# Tuning a nanobody against phosphoribosyl-ATP pyrophosphatase

The target was phosphoribosyl-ATP pyrophosphatase, an enzyme of histidine biosynthesis. The site was mostly helical, with a cluster of lysines, several tyrosines and acidic residues, and an adjoining loop.

Target sequence: MLNDLYEEIKKRKEQPKEGSYTNYLFEKGLDKILKKVGEETTEVIIASKNNNQELVNEVADLTYHLLVLLAEKNVSLSSVQAELERREGKLSTTRDRKEIDEL

Starting nanobody: EVQLVESGGRLVRTGGSLRLSCAASGFTKGIVEMGWFRQAPGKEREVVAAIDDFGDGTWHADSVKGRFTISRDNAKNTVYLQMNSLKPEDTAVYYCAALVVNRSSFYYTYYWGQGTQVTVSS

Here is the predicted structure of the unmutated complex.
């Protein structure tokens, strides 16, 4: 699902379509995309204090704009996935069992 | 749905100044850009100025650069057009427009106000 969305975003970059918001963002450039990421992050924070449906909506909006950022910078989604997988091995270590057990 | 209400259009003399306002209401969260267009009698509607949703990405047509300034209230969905050194050729109906994104389809469309008449007399 995220991979499919990312590929569609890249396709819009290669094959622009009239009326496409993705193309609007690419035309405005990196600084605009970064501002949108910041705005959506703030909306996620606000939504977390309001209700779960609003949170779902704002997390989806943030995710979309992060993928646009990756495409703008020519960074593959798989590179992000690989980094998270590398950290997952480190998360499997039990470095502070006392805090975990006391919870 | 977005509703736009313009105000401020009137008769002014050449060299005068005027400030237009446009207040947006309804589904304003989807607005990513707002701007001013104008249509003089017998001419096609033309873009005058635009401002993004953050208030710092501005654009002005060459015909109005240095004379008109678009701005917005960052706390509100209200945009302004400060019009200085007005000329008879600035006479037109001025329309506020908002570019609104549909989050479901990732397509945008324009919403338009009713227009406000600006008349510049010699």

All structures and binding outcomes here were computed, and none was measured. Numbering runs sequentially along each chain. Each variant was compared with its parent, the best design up to that point, and every swap was made in the nanobody.

## CDR3 and the charges of CDR2

V101P/R103K ranked lower than the starting design. In CDR3, V101 had rested against target Y21 while R103 formed a salt bridge with target D61. Lysine kept the charge, but the variant could not be placed reliably, so neither swap could be singled out.

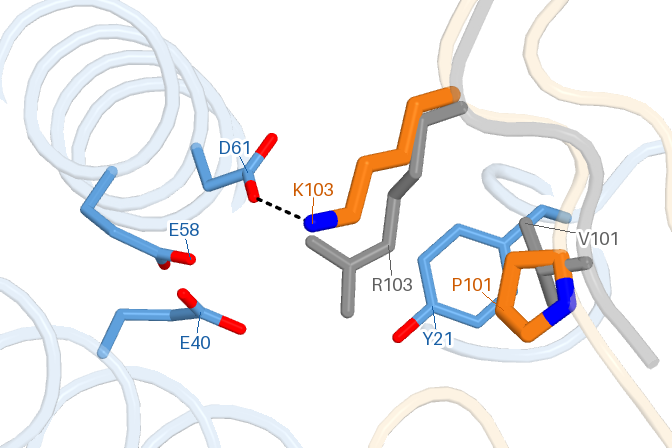
R103K and V101P near target Y21, E40, E58 and D61, with old side chains gray, new ones orange and target residues blue. Dashes in these pictures mark polar contacts in a single prediction; the discussion ignores those that don't recur across predictions.

D52Y/Y107G was predicted to weaken binding. It removed both a CDR2 carboxylate paired with target K32 and a CDR3 ring lying on target G19 and S20. Either loss may have mattered, and no dependable pose emerged.

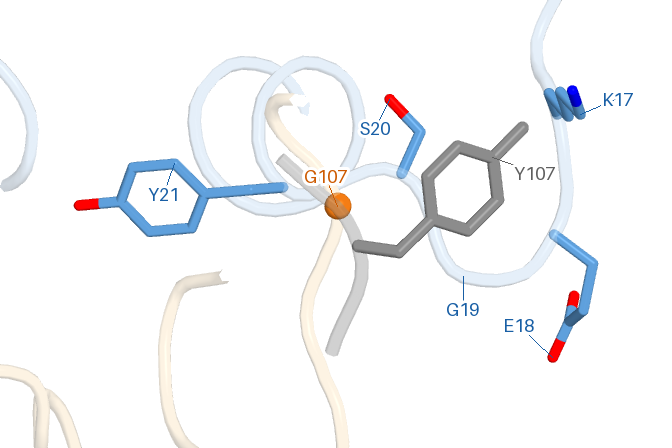
Y107G beside target residues K17 through Y21.

G57D/Y107E ranked higher and became the parent. Nanobody G57 had lacked a steady partner, whereas aspartate formed a salt bridge with target K28. E107 traded packing on target G19 and S20 for a bridge to target K17. Matching acids to exposed lysines plausibly explained the gain, though each swap's share was unknown.

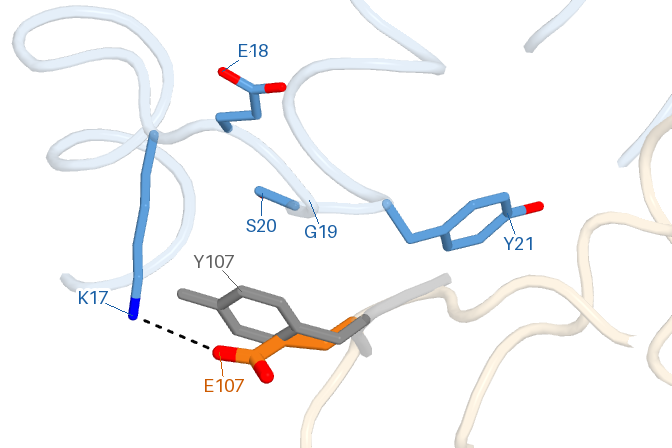
Y107E with target K17, E18, G19, S20 and Y21.

R103L/F106Y was predicted to strengthen binding and was carried forward. L103 gave up arginine's salt bridge but packed more broadly, against target Y21, D61, Y64 and H65, suggesting that these aromatic surroundings suited a nonpolar side chain. Y106 kept phenylalanine's packing on target L5 and Y64 and its backbone hydrogen bond with target Y21. Nanobody V32 lost its contact with that tyrosine.

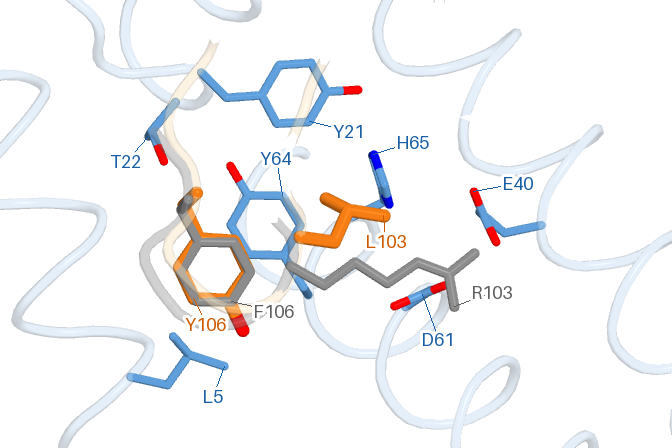
F106Y and R103L among target L5, Y21, D61, Y64 and H65.

D57S/Y106G ranked far lower than this new parent. The swaps removed the acid facing target K28 and the ring covering target L5 and Y64, and no convincing pose remained. Glycine may also have loosened the CDR3 backbone where it bonded to target Y21.

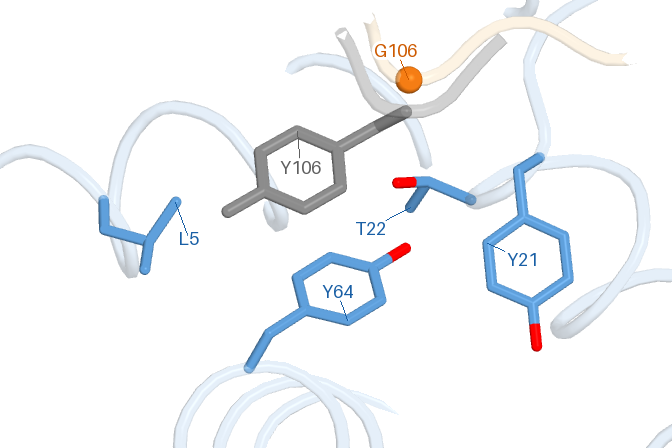
Y106G near target L5, Y21, T22 and Y64.

K29Y/D57S was computed to be unfavorable. In CDR1, K29 had paired with target E58, but tyrosine found no lasting partner. S57 only grazed target K35 instead of bridging to target K28. The lost charge pairing was the likely cost.

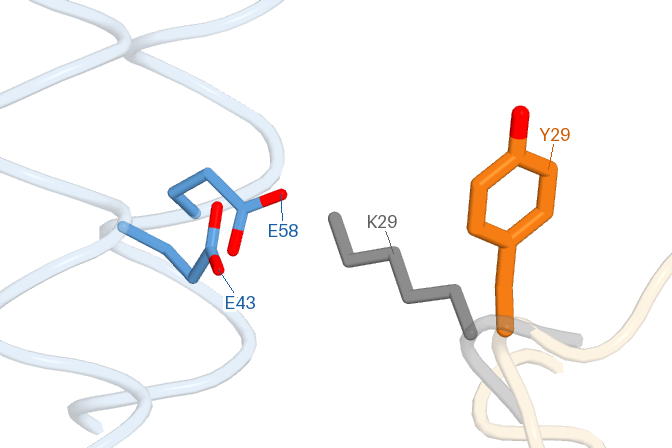
K29Y beside target E43 and E58.

## The lysine-rich helix and the surface around target Y21

F54Y/L103K was expected to hurt. In CDR2, Y54 still lay against target K35 and E39 but no longer against K36. K103 bridged to target E40 and D61 while abandoning leucine's aromatic neighbors, and nanobody V32 lost its backbone hydrogen bond to target Y24. The new salt bridges apparently did not repay those losses.

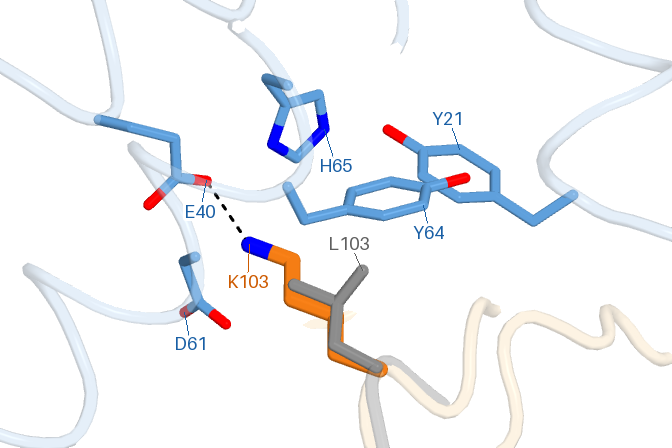
L103K among target Y21, E40, D61, Y64 and H65.

F54Q/V101L was predicted to destabilize the complex sharply. The parent's F54 had lain across target K35, K36 and E39, whose side chains offer nonpolar stems beneath their charged tips. Glutamine removed that ring while leucine added bulk beside target Y21. With no reliable pose, the cause stayed uncertain.

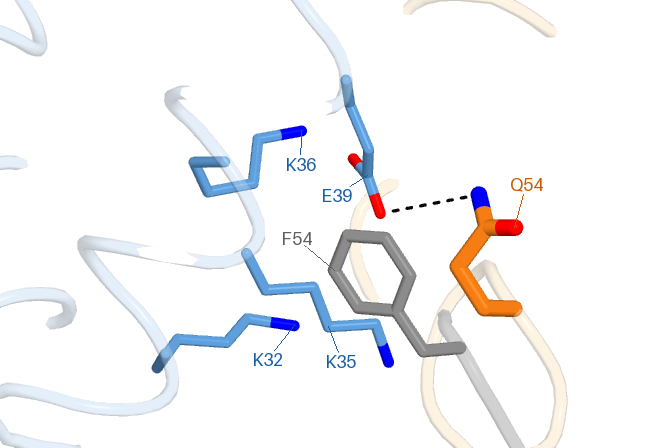
F54Q with target K32, K35, K36 and E39.

V101I/E107H ranked lower. Isoleucine still touched target Y21, as valine had, while H107 rested on target G19 and gave up the salt bridge to target K17. The lost charge was the visible difference, but the larger residue at 101 could also have contributed.

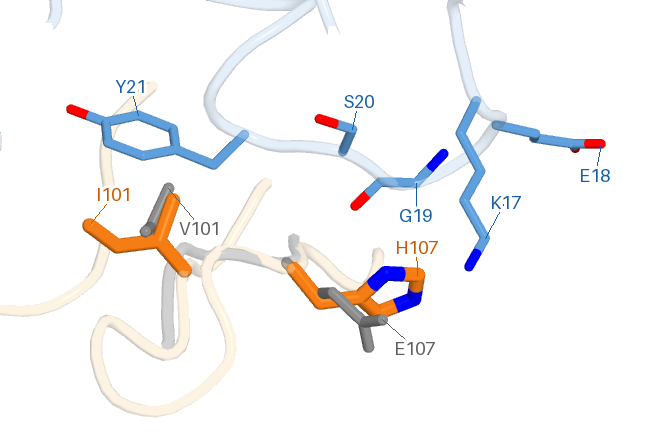
E107H and V101I beside target K17 through Y21.

F54N/V101W was computed to be strongly unfavorable. A small polar group replaced the ring on the target helix, and a bulky indole replaced the valine against target Y21. Lost packing and crowding were both plausible, though no trustworthy pose was available to check.

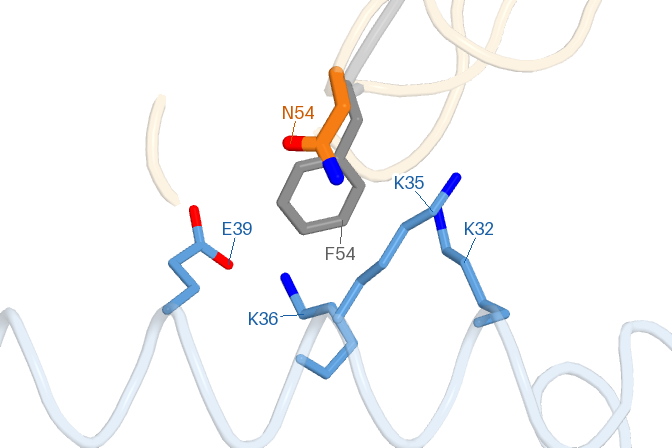
F54N, laid onto the parent's pose, near target K32, K35, K36 and E39.

V32W/Y108Q ranked far below the parent. Nanobody V32 and Y108 had both packed on target Y24, with Y108 also covering target G19 and S20, and both had made backbone hydrogen bonds to the target. The variant had no well-defined placement, perhaps because extra bulk or polarity disrupted this close fit.

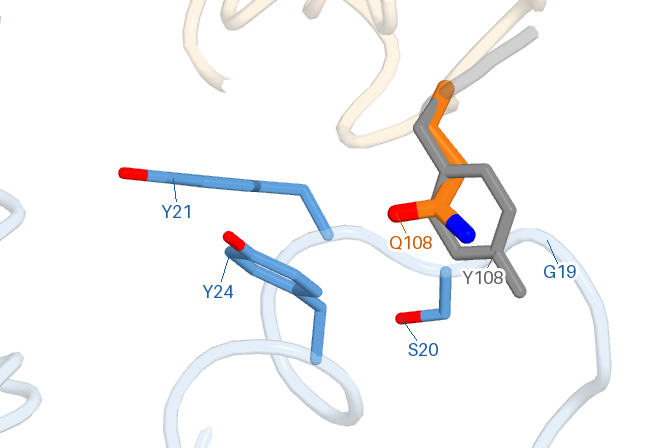
Y108Q near target G19, S20, Y21 and Y24.

V101L alone was predicted to weaken binding greatly. Leucine still met target Y21, and nanobody F54 gained contact with target K32, but nanobody E33 lost its hydrogen bond to target Y24 and its salt bridge to target K28. The longer side chain may have shifted CDR1, and it could have accounted for much of the F54Q/V101L result.

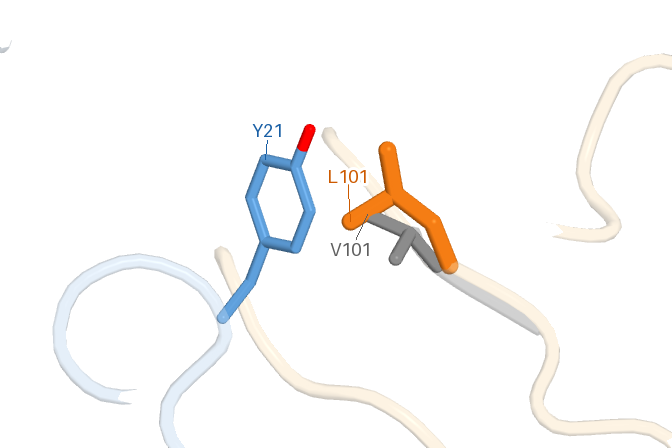
V101L against target Y21.

## The target loop and its neighboring helices

F54Y/Y108N ranked lower. Y54 hydrogen-bonded to target E39 and the backbone of target K35, but stopped packing on target K36 and E39. N108 kept the backbone bond with target G19 and touched target Y21, while losing tyrosine's packing on target G19, S20 and Y24. Polar contacts again seemed a poor trade for buried surface.

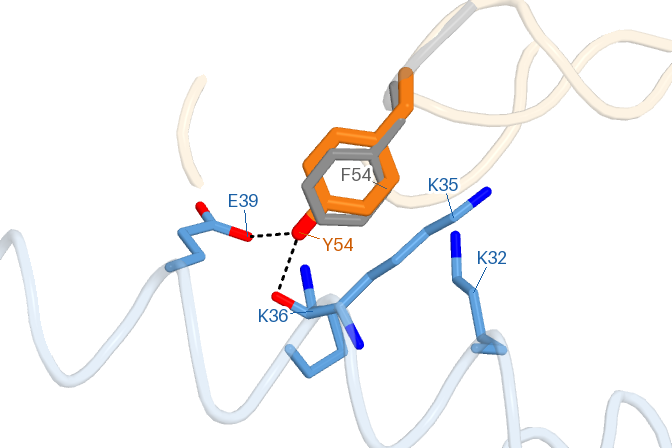
F54Y among target K32, K35, K36 and E39.

V101P/Y108L left the ranking about unchanged, so the parent stayed. Proline preserved the contact with target Y21, and L108 added that residue to tyrosine's former partners. Elsewhere, nanobody K29 switched from target E58 to E43, and nanobody L103 lost contact with target Y64.

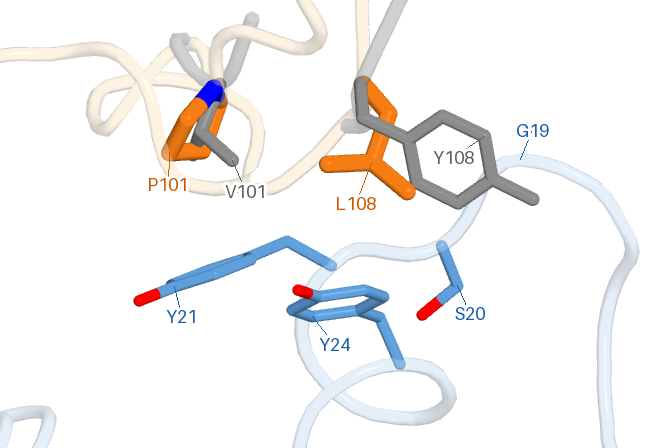
Y108L and V101P with target G19, S20, Y21 and Y24.

D53N was predicted to destabilize the complex. This CDR2 aspartate had bridged target K32 and K36 despite the nearby like charge of target E39. Asparagine hydrogen-bonded to that glutamate but forfeited both bridges, and nanobody V32, F54 and D57 also lost contacts. Attraction to the lysines probably outweighed the repulsion.

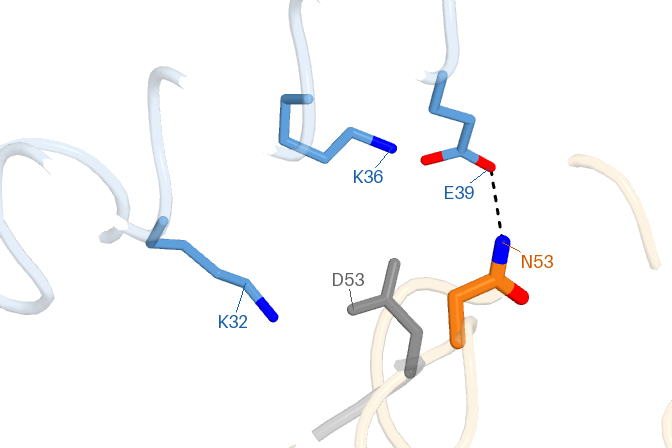
D53N near target K32, K36 and E39.

Y108L alone ranked higher and was kept. Leucine retained the backbone bond with target G19 and the packing on target G19, S20 and Y24, and it also reached target Y21, perhaps because its branched shape fitted better than a flat ring. Nanobody V32, E33 and F54 gained packing, while L99 and L103 lost some. The result suggested that V101P had canceled this benefit in the paired variant.

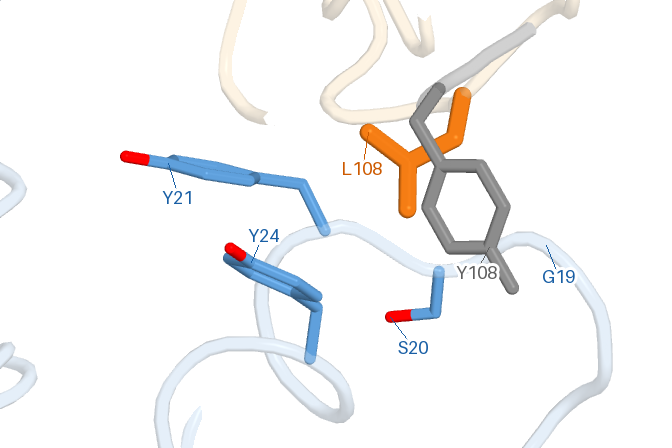
Y108L against target G19, S20, Y21 and Y24.

## The whole interface

The best design carried G57D/R103L/F106Y/Y107E/Y108L and ranked far higher than the start. Its interface was predicted with moderate confidence. Nanobody K29, L103 and E107 were not among its steady contacts, so their earlier interactions deserve caution.

Final nanobody: EVQLVESGGRLVRTGGSLRLSCAASGFTKGIVEMGWFRQAPGKEREVVAAIDDFGDDTWHADSVKGRFTISRDNAKNTVYLQMNSLKPEDTAVYYCAALVVNLSSYELTYYWGQGTQVTVSS

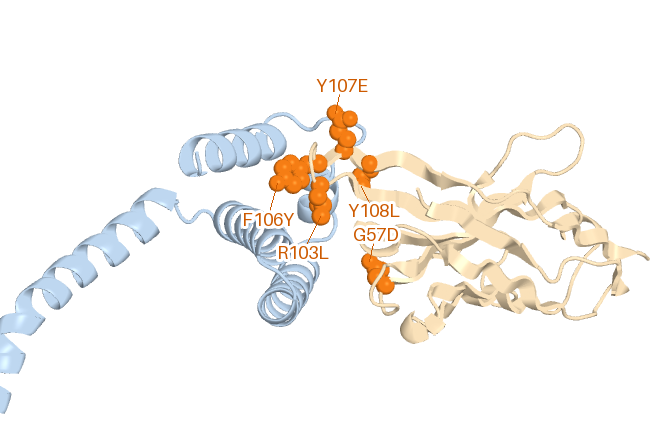
The final complex, with the target pale blue, the nanobody pale orange and side chains that differ from the start as orange spheres.

The predictions favored a binder that met the target's lysines with acids: E33 and D57 for target K28, D52 and D53 for target K32, D53 also for target K36, and D56 for target K35. Among these charges, phenylalanine at nanobody position 54 covered the side-chain stems, although its replacements were only tested alongside other swaps.

Around target Y21 and Y24, the predictions favored compact valines at nanobody positions 32 and 101, an aromatic ring at 106 and leucine at 108, with the last two making backbone hydrogen bonds to target Y21 and G19. Leucine at 103 and glutamate at 107 arrived in favorable pairs but were never isolated. The clearest things to avoid were lengthening V101 to leucine and neutralizing D53. More tentatively, swaps that exchanged nonpolar packing for polar contacts at 54, 103 or 108 were expected to hurt.